Changing a minibinder against a bacterial N-acetyltransferase

The target was a bacterial N-acetyltransferase, or possibly one domain of it.

Target sequence: MFTYDLGEGAALQILELHQASALLEFVKENREYLGKWMGWAKDMQTREDAEGFIKRGLTRFNENGLPWVGIWLEGRMAGGILFFPVDEAINSTEIGYWLGQQVAGRGLMTRALRSMLRYPFEFLKLNRVGLQADVRNIRSRAVAERLGFTFEGIRRQSWMHDGQLIDLATYSLLAHEWRELQQH

Starting binder sequence: SKRNEDGEPLWLIRFEYTKDGEPRVKEFRVFAPDLARAQNLALEVHFFQLLKESEDGTIENHKVRLEQL

Here is the predicted structure of the unmutated complex.
């Protein structure tokens, strides 16, 4: 199993099929917390659902070179980061990220994303990484802002979650901004 | 050909790169049941080795190659 050490007992691992039970258990423990923002957390009920999620990530990894990873803390799954397919017309990807409730607010996601963002920008040479979050998801938005993402605006009623239309706060980070941030 | 207890073949993953102008090679040996799984592992090596090696140097001309042993 290959890993990337984040220090302080934390590590990144690509989501793999043998982790399906750990992923399901993590989601079960955090279902209400994650499900507030993420429909897949409500939908993942069985080991087969967790395997499907992981297989989708591995398929996309083969197709565009951008992985779905778990964040592990003290040997337990603590969260994850995923990339969406590349829009080749503008050399852009989108990211999604989540942490479990008991590990939120410790700077772990910011540390993990600083490492993960090197890959699209420095090795895949993408121009842009975007993200969108429910305007009410203050933690997710704060992570984007700490990482130097630019707020682009609000897409009104642009997503359906839990039977309700929601407003999405939209952010992006450009390759030249990433390079400027690394020079500090 | 070499196989583990589950009958899976052995694969060689070669990560080739230039670090601060110097060519480098790292090799990894993994068991995987088929080409698709071995390719996932090769991409995983590529991803993690780039992150690791770029912590203290400039990485260029990077590629990963896969061969069944």
């Amino acid at each position: 199993m290959f890993t990337y050490d984040l220090g302080e007992g934390a590590a990144l691992q690509i989501l793999e099929l043998h982790q399906a039970s750990a992923l399901l258990e993590f989601v079960k423990e955090n279902r209400e917390y994650l499900g507030k923002w993420m429909g897949w957390a409500k939908d993942m009920q069985t080991r087969e659902d967790a395997e499907g999620f992981i297989k989708r990530g591995l398929t996309r990894f083969n197709e565009n070179g951008l992985p779905w990873v778990g964040i592990w803390l003290e040997g337990r799954m603590a969260g994850g980061i995923l990339f969406f397919p590349v829009d080749e017309a503008i050399n852009s990807t989108e990211i999604g990220y989540w942490l479990g409730q008991q590990v939120a607010g410790r700077g772990l996601m910011t540390r993990a994303l600083r490492s993960m963002l090197r890959y699209p920008f420095e090795f895949l040479k993408l121009n842009r990484v975007g993200l969108q979050a429910d305007v009410r998801n203050i933690r997710s938005r704060a992570v984007a802002e700490r990482l130097g993402f630019t707020f682009e605006g609000i897409r009104r009623q642009s997503w359906m979650h839990d039977g309700q239309l929601i407003d999405l706060a939209t952010y992006s980070l450009l390759a030249h901004e990433w390079r400027e941030l690394q020079q500090h | 050909s070499k196989r583990n207890e589950d009958g899976e073949p052995l694969w060689l993953i070669r990560f080739e790169y230039t670090k601060d102008g110097e060519p480098r090679v790292k090799e990894f040996r993994v068991f995987a049941p088929d080409l698709a799984r071995a390719q996932n592992l090769a991409l995983e090596v590529h991803f993690f080795q780039l992150l690791k090696e770029s912590e203290d140097g400039t990485i260029e001309n990077h590629k990963v190659r896969l061969e069944q042993l």

Every structure and binding effect described here was predicted by computation, not measured.

The first design carried L43K and was predicted to bind about as well as the starting binder. In the binder's interface helix, L43 had rested against target F61 and N62. Lysine kept the F61 contact and formed a hydrogen bond to the N62 backbone, while binder H46 lost its hydrogen bond to target Y119. Gain and loss may have cancelled, and the change was not kept.

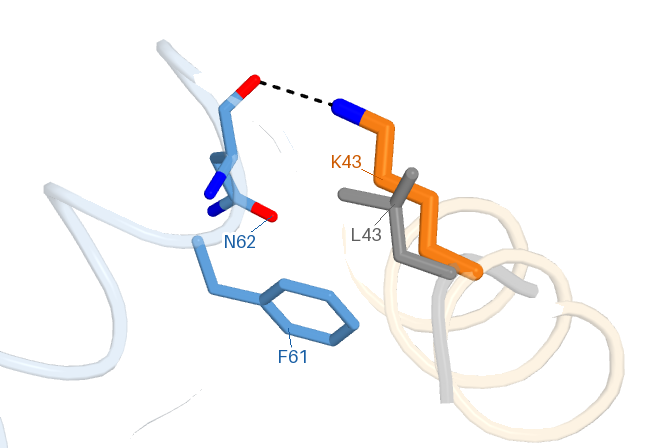
L43K beside target F61 and N62, with the old side chain gray, the new one orange and target residues blue. Throughout, dashed lines are the polar contacts of just the one model drawn; the description keeps to bonds found in a majority of the models.

The N40K, F48I, L51R variant was dropped, as its predicted binding was far worse. Along the helix, N40 had hydrogen-bonded to target N62, F48 had covered target F2, T3, Y4, L12, Q13 and I14, and L51 had met target Y4 and R118. The variant could not be placed reliably. Charging a packed leucine site or shrinking the ring could have hurt, but neither was isolated.

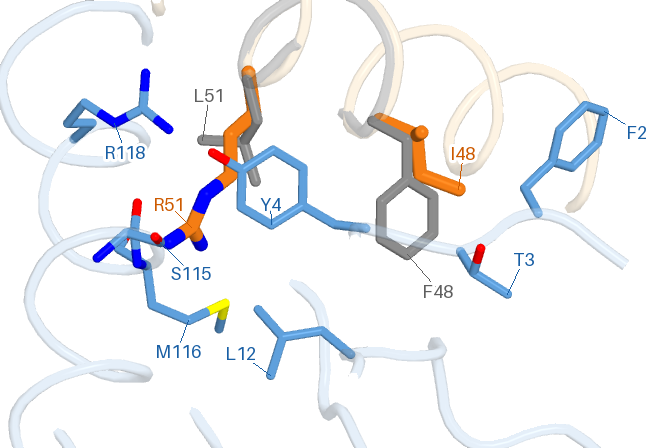
F48I and L51R laid onto the earlier design's pose, near target F2, Y4, L12 and R118.

A binder carrying K52V and E55F fell far short of the starting design in predicted binding. Late in the helix, K52 and E55 had both lain against target Y4, with K52 hydrogen-bonding to the target's T3 backbone and E55 to Y4. No dependable complex emerged. Neither new side chain can make those bonds, which may explain the loss.

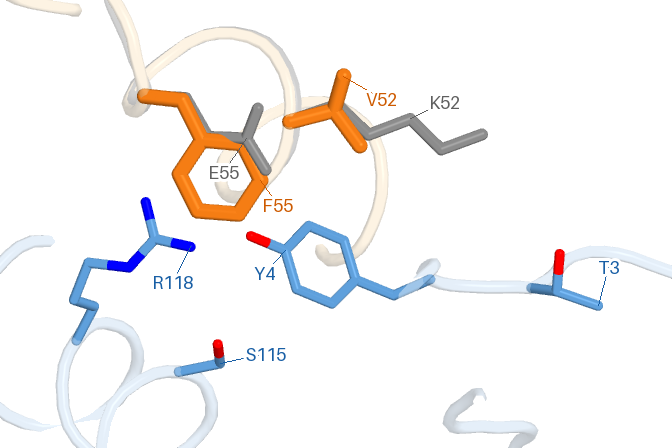
K52V and E55F laid onto the earlier design's pose, near target T3, Y4, S115 and R118.

Introducing L41F gave tighter predicted binding, and this became the best design so far. The position lay at the edge of the interface, where leucine had grazed target F2 and phenylalanine only brushed target E16. Nearby, binder A36 and Q39 gained hydrogen bonds with target N62, so the benefit may have come indirectly from a shift in how the helix sat.

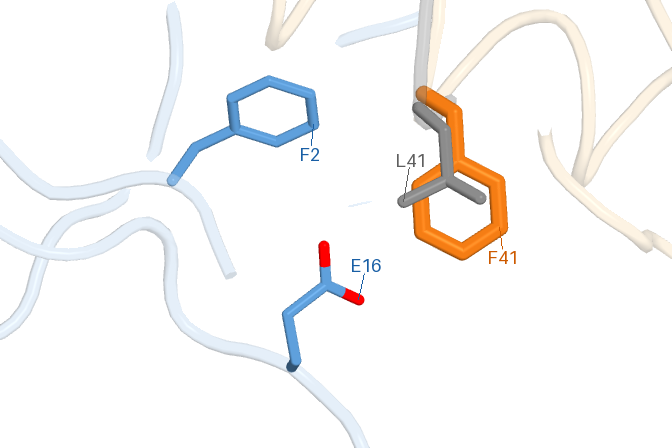
L41F with target F2 and E16.

F48M appeared to hurt predicted binding severely and was discarded. Methionine still reached target F2, T3, Y4 and Q13, but no longer L12 or I14. The salt bridge from binder R37 to target E16 also disappeared, as did the new hydrogen bonds from A36 and Q39. The effect thus seemed to spread along the helix.

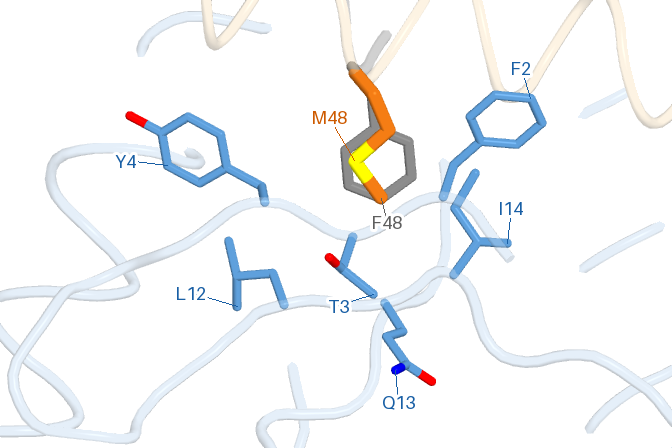
F48M among target F2, T3, Y4, L12, Q13 and I14.

When F48Y, E55R and I59Q were made together, the best design so far remained much the better predicted binder. The changes added a hydroxyl to the well-packed F48 ring, reversed the charge of a hydrogen-bond partner of target Y4, and made a loop residue that skimmed target F123 polar. Without a trustworthy model of the complex, the loss could not be traced further.

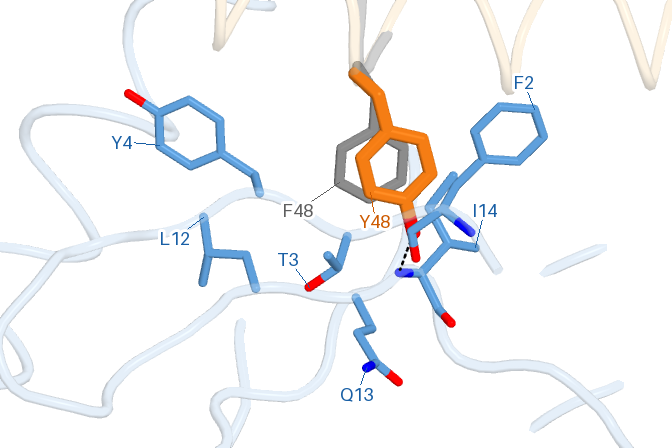
F48Y with target F2, T3, Y4, L12, Q13 and I14.

The E44D, F47M, S54L variant was set aside, with far weaker computed binding. In mid-helix, E44 had touched target F2 and I14, and F47 had nestled among target I14, P67, M116 and Y119. Farther along, S54 had hydrogen-bonded to target R118. The variant's placement was uncertain. Removing a ring from a hydrophobic pocket was one plausible cause, though the other changes could also have contributed.

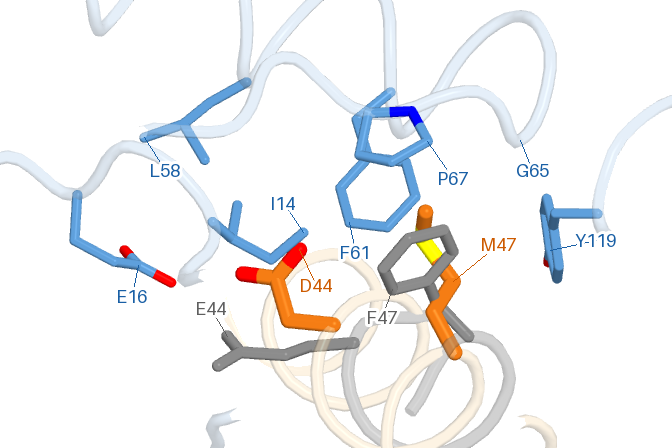
F47M and E44D laid onto the earlier design's pose, near target I14, E16, P67 and Y119.

A binder carrying N40L, F41L and S54G outperformed the best design so far in predicted binding and replaced it, returning position 41 to leucine. N40 had made hydrogen bonds to target L58 and N62, whereas L40 lay against target L58 and F61, a nonpolar surface suited to leucine. G54 bonded to target R118 through its backbone and gave up serine's contact with target F123, which binder I59 now engaged. Better hydrophobic packing may have outweighed the lost polar contacts, but no single change could be credited.

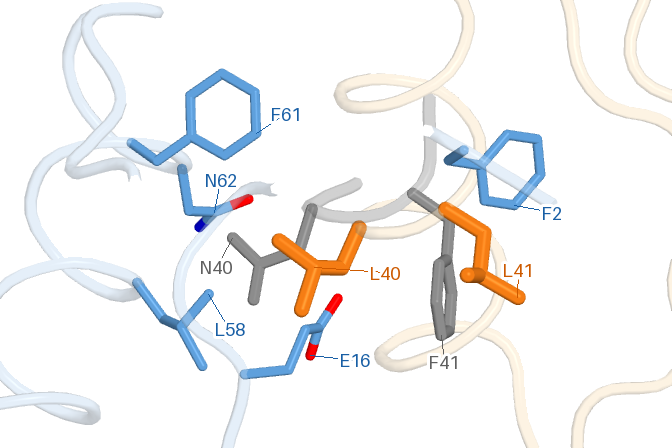
N40L and F41L with target F2, E16, L58, F61 and N62.

Introducing L43K and H46K tightened predicted binding, and both were carried forward. K43 stayed against target F61 and added hydrogen bonds to the side chain and backbone of target N62, a good use of lysine's long nonpolar stem and polar tip. H46 had by now no steady target contact, and K46 only grazed target Y119. Since L43K alone had been neutral in the starting binder, the gain may have depended on H46K, the changes kept since, or both.

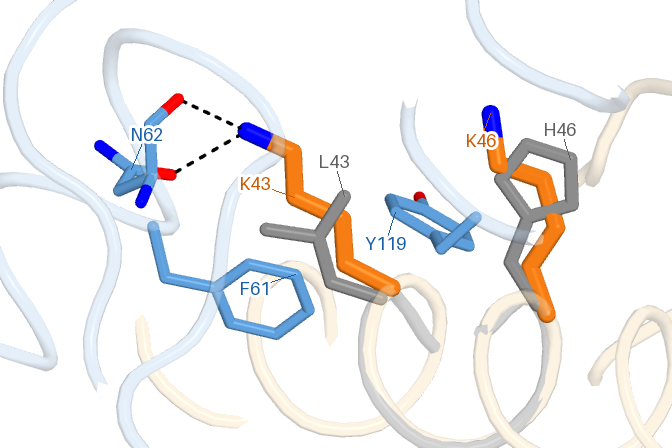
L43K and H46K with target F61, N62 and Y119.

L51F appeared to damage modelled binding badly and was rejected. L51 had packed against target Y4 and R118, with a hydrogen bond from its backbone to R118. Phenylalanine kept Y4 and reached target S115, M116, Y119 and F123, but lost R118. Binder K43 and K52 also lost their bonds to the target backbone, suggesting that the larger ring disturbed the seating of the helix.

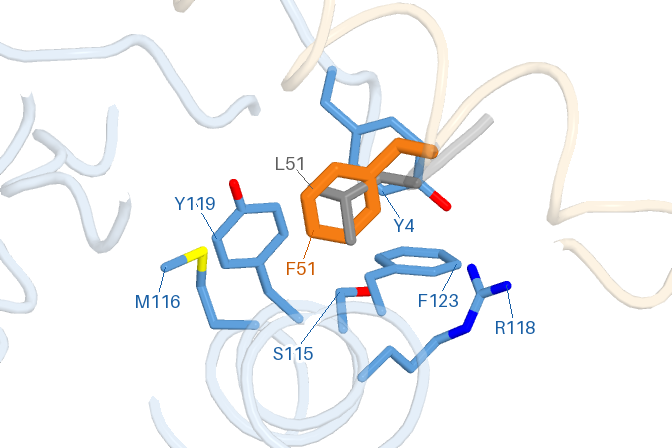
L51F among target Y4, S115, M116, R118, Y119 and F123.

With L51I and I59V in place, the best design so far was still the better predicted binder. In the loop, V59 met target F123 just as isoleucine had. I51 retained target Y4 but exchanged R118 for S115 and Y119, while binder F47 slipped away from target I14 and V69. The contacts pointed toward position 51, although this pair could not settle the matter.

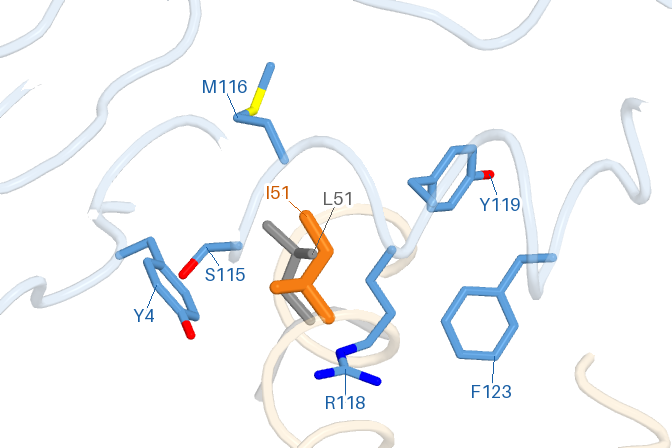
L51I with target Y4, S115, R118 and Y119.

The L40F, L51A variant was dropped for much poorer predicted binding. F40 preserved the contacts with target L58 and F61 and extended to E16. A51 touched only target Y4, losing R118, and binder F47 again parted from target I14 and V69. Alanine probably left the leucine site underfilled, though a cost from the bulkier F40 could not be excluded.

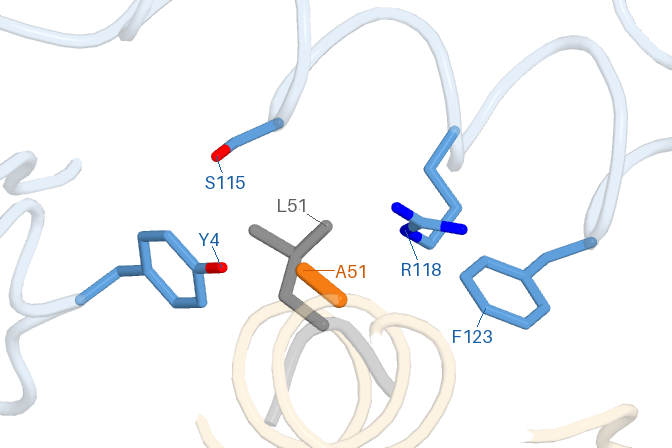
L51A with target Y4, S115, R118 and F123.

A binder carrying E44Q underperformed the best design so far in predicted binding and was not kept. E44 had lain against target I14 and F61, close to the like charge of target E16. Glutamine kept that packing and hydrogen-bonded to E16, which would ordinarily look favorable. Binder K43 did lose a hydrogen bond to target N62, but the contacts did not clearly explain the result.

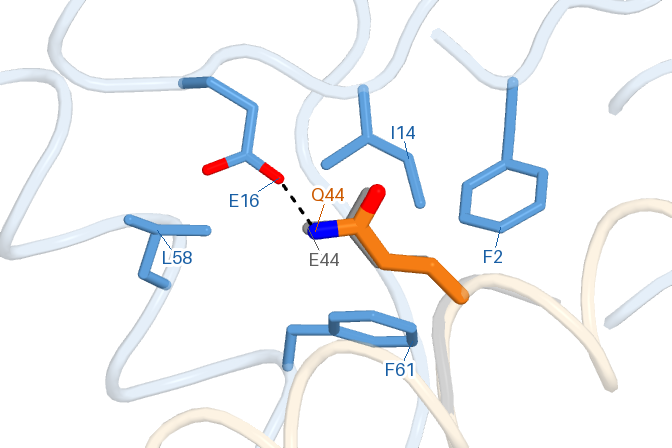
E44Q with target I14, E16 and F61.

Introducing E44Q, F48Q and L51F loosened predicted binding greatly, and the design was discarded. No reliable bound arrangement was found. E44Q and L51F had each been unfavorable alone, and F48Q also put a polar amide where a ring had met target F2, Y4 and I14. Its own share of the loss remained unknown.

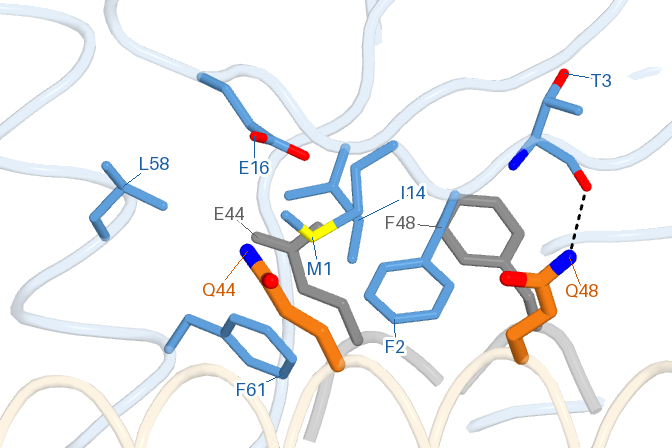
E44Q and F48Q with target F2, T3, I14, E16 and F61.

L50T seemed to hurt computed binding and was left out. Like leucine, threonine at this helix position touched target Y119 and F123, but binder F47 lost target I14 and V69, and binder K52 lost its bond to target T3. A smaller, partly polar side chain probably suited the aromatic surface less well, and threonine is also less favorable in helices.

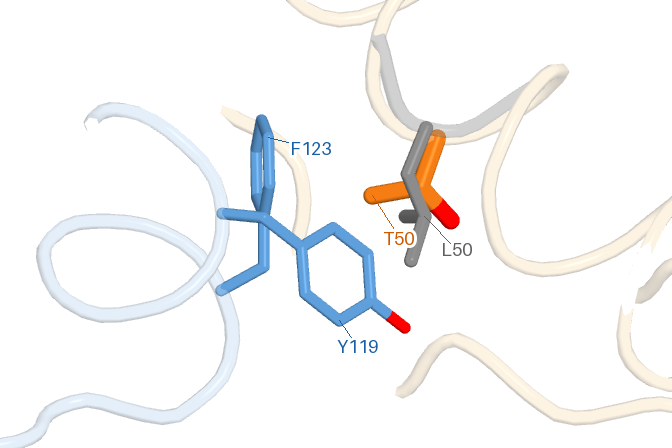
L50T beside target Y119 and F123.

When F48L was made, the variant roughly matched the best design so far in predicted binding and did not replace it. Phenylalanine had spanned target F2, T3, Y4, Q13 and I14, while leucine met only F2. However, binder V30 and L41 gained contact with target F2, and binder F28 with target M1, which may have compensated. Given the large loss with methionine in an earlier background, the extent of packing at position 48 could not alone explain the outcomes.

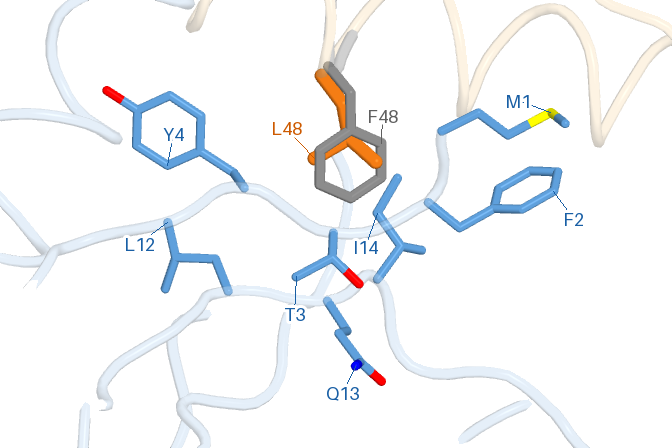
F48L with target M1, F2, T3, Y4, Q13 and I14.

The L51I variant was dropped because its predicted binding was worse. As before, isoleucine traded target R118 for S115 and Y119, and binder F47 lost target I14 and V69. This change was therefore enough to cause a loss without I59V. Since the two side chains are the same size, branching next to the backbone was the likely difficulty.

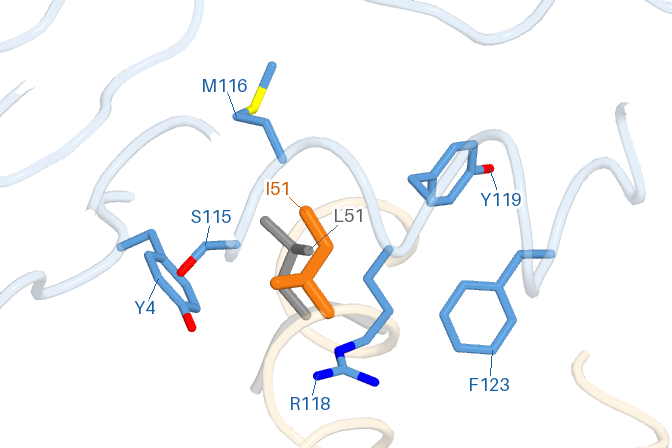
L51I among target Y4, S115, M116, R118, Y119 and F123.

A binder carrying F47H fell far below the best design so far in predicted binding and was rejected. F47 had occupied the pocket lined by target I14, P67, V69, M116 and Y119, and the variant could not be positioned with any certainty. Histidine's smaller, more polar ring was probably a poor match for that hydrophobic lining.

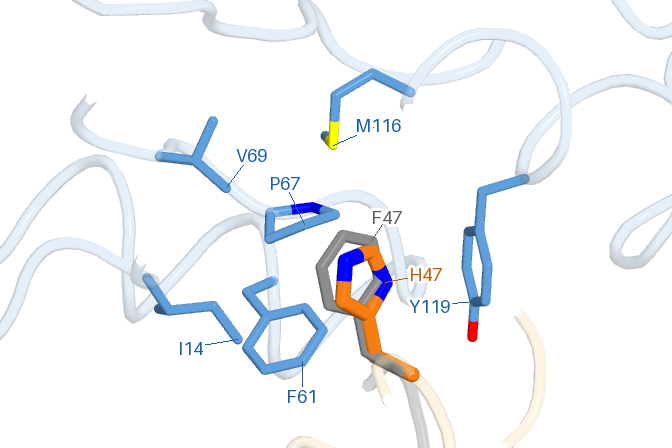
F47H with target I14, F61, P67, V69, M116 and Y119.

The best design overall differed from the start by N40L, L43K, H46K and S54G. It was predicted to bind far better than the starting binder, and its interface was modelled with confidence.

Final binder sequence: SKRNEDGEPLWLIRFEYTKDGEPRVKEFRVFAPDLARAQLLAKEVKFFQLLKEGEDGTIENHKVRLEQL

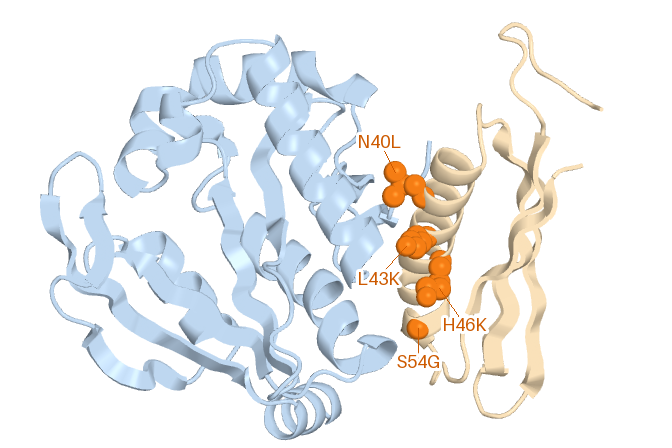
The whole final complex, with the target pale blue, the binder pale orange and the side chains that differ from the start as orange spheres.

For this target, the predictions favored a helix with a closely fitted hydrophobic face. That meant phenylalanine at binder position 47 for the pocket around target P67, M116 and Y119, leucine at 50 against target Y119 and F123, and leucine at 51 against target Y4 and R118. Position 48, beside target F2, accepted phenylalanine or leucine, whereas methionine fared badly. Around this core, the favored combinations placed leucine at 40 on target L58 and F61, lysine at 43 on target F61 and N62, lysine at 46 and glycine at 54, although none was shown to help alone. The best design also retained polar links from binder R37 to target E16, and from binder K52 and E55 to target T3 and Y4.

The predictions disfavored the more polar residues tried at binder positions 47 and 50, and larger, smaller or differently branched side chains at 51, even when they touched more of the target. They also disfavored making 52 and 55 hydrophobic together, and replacing binder E44 with glutamine despite the like charge nearby.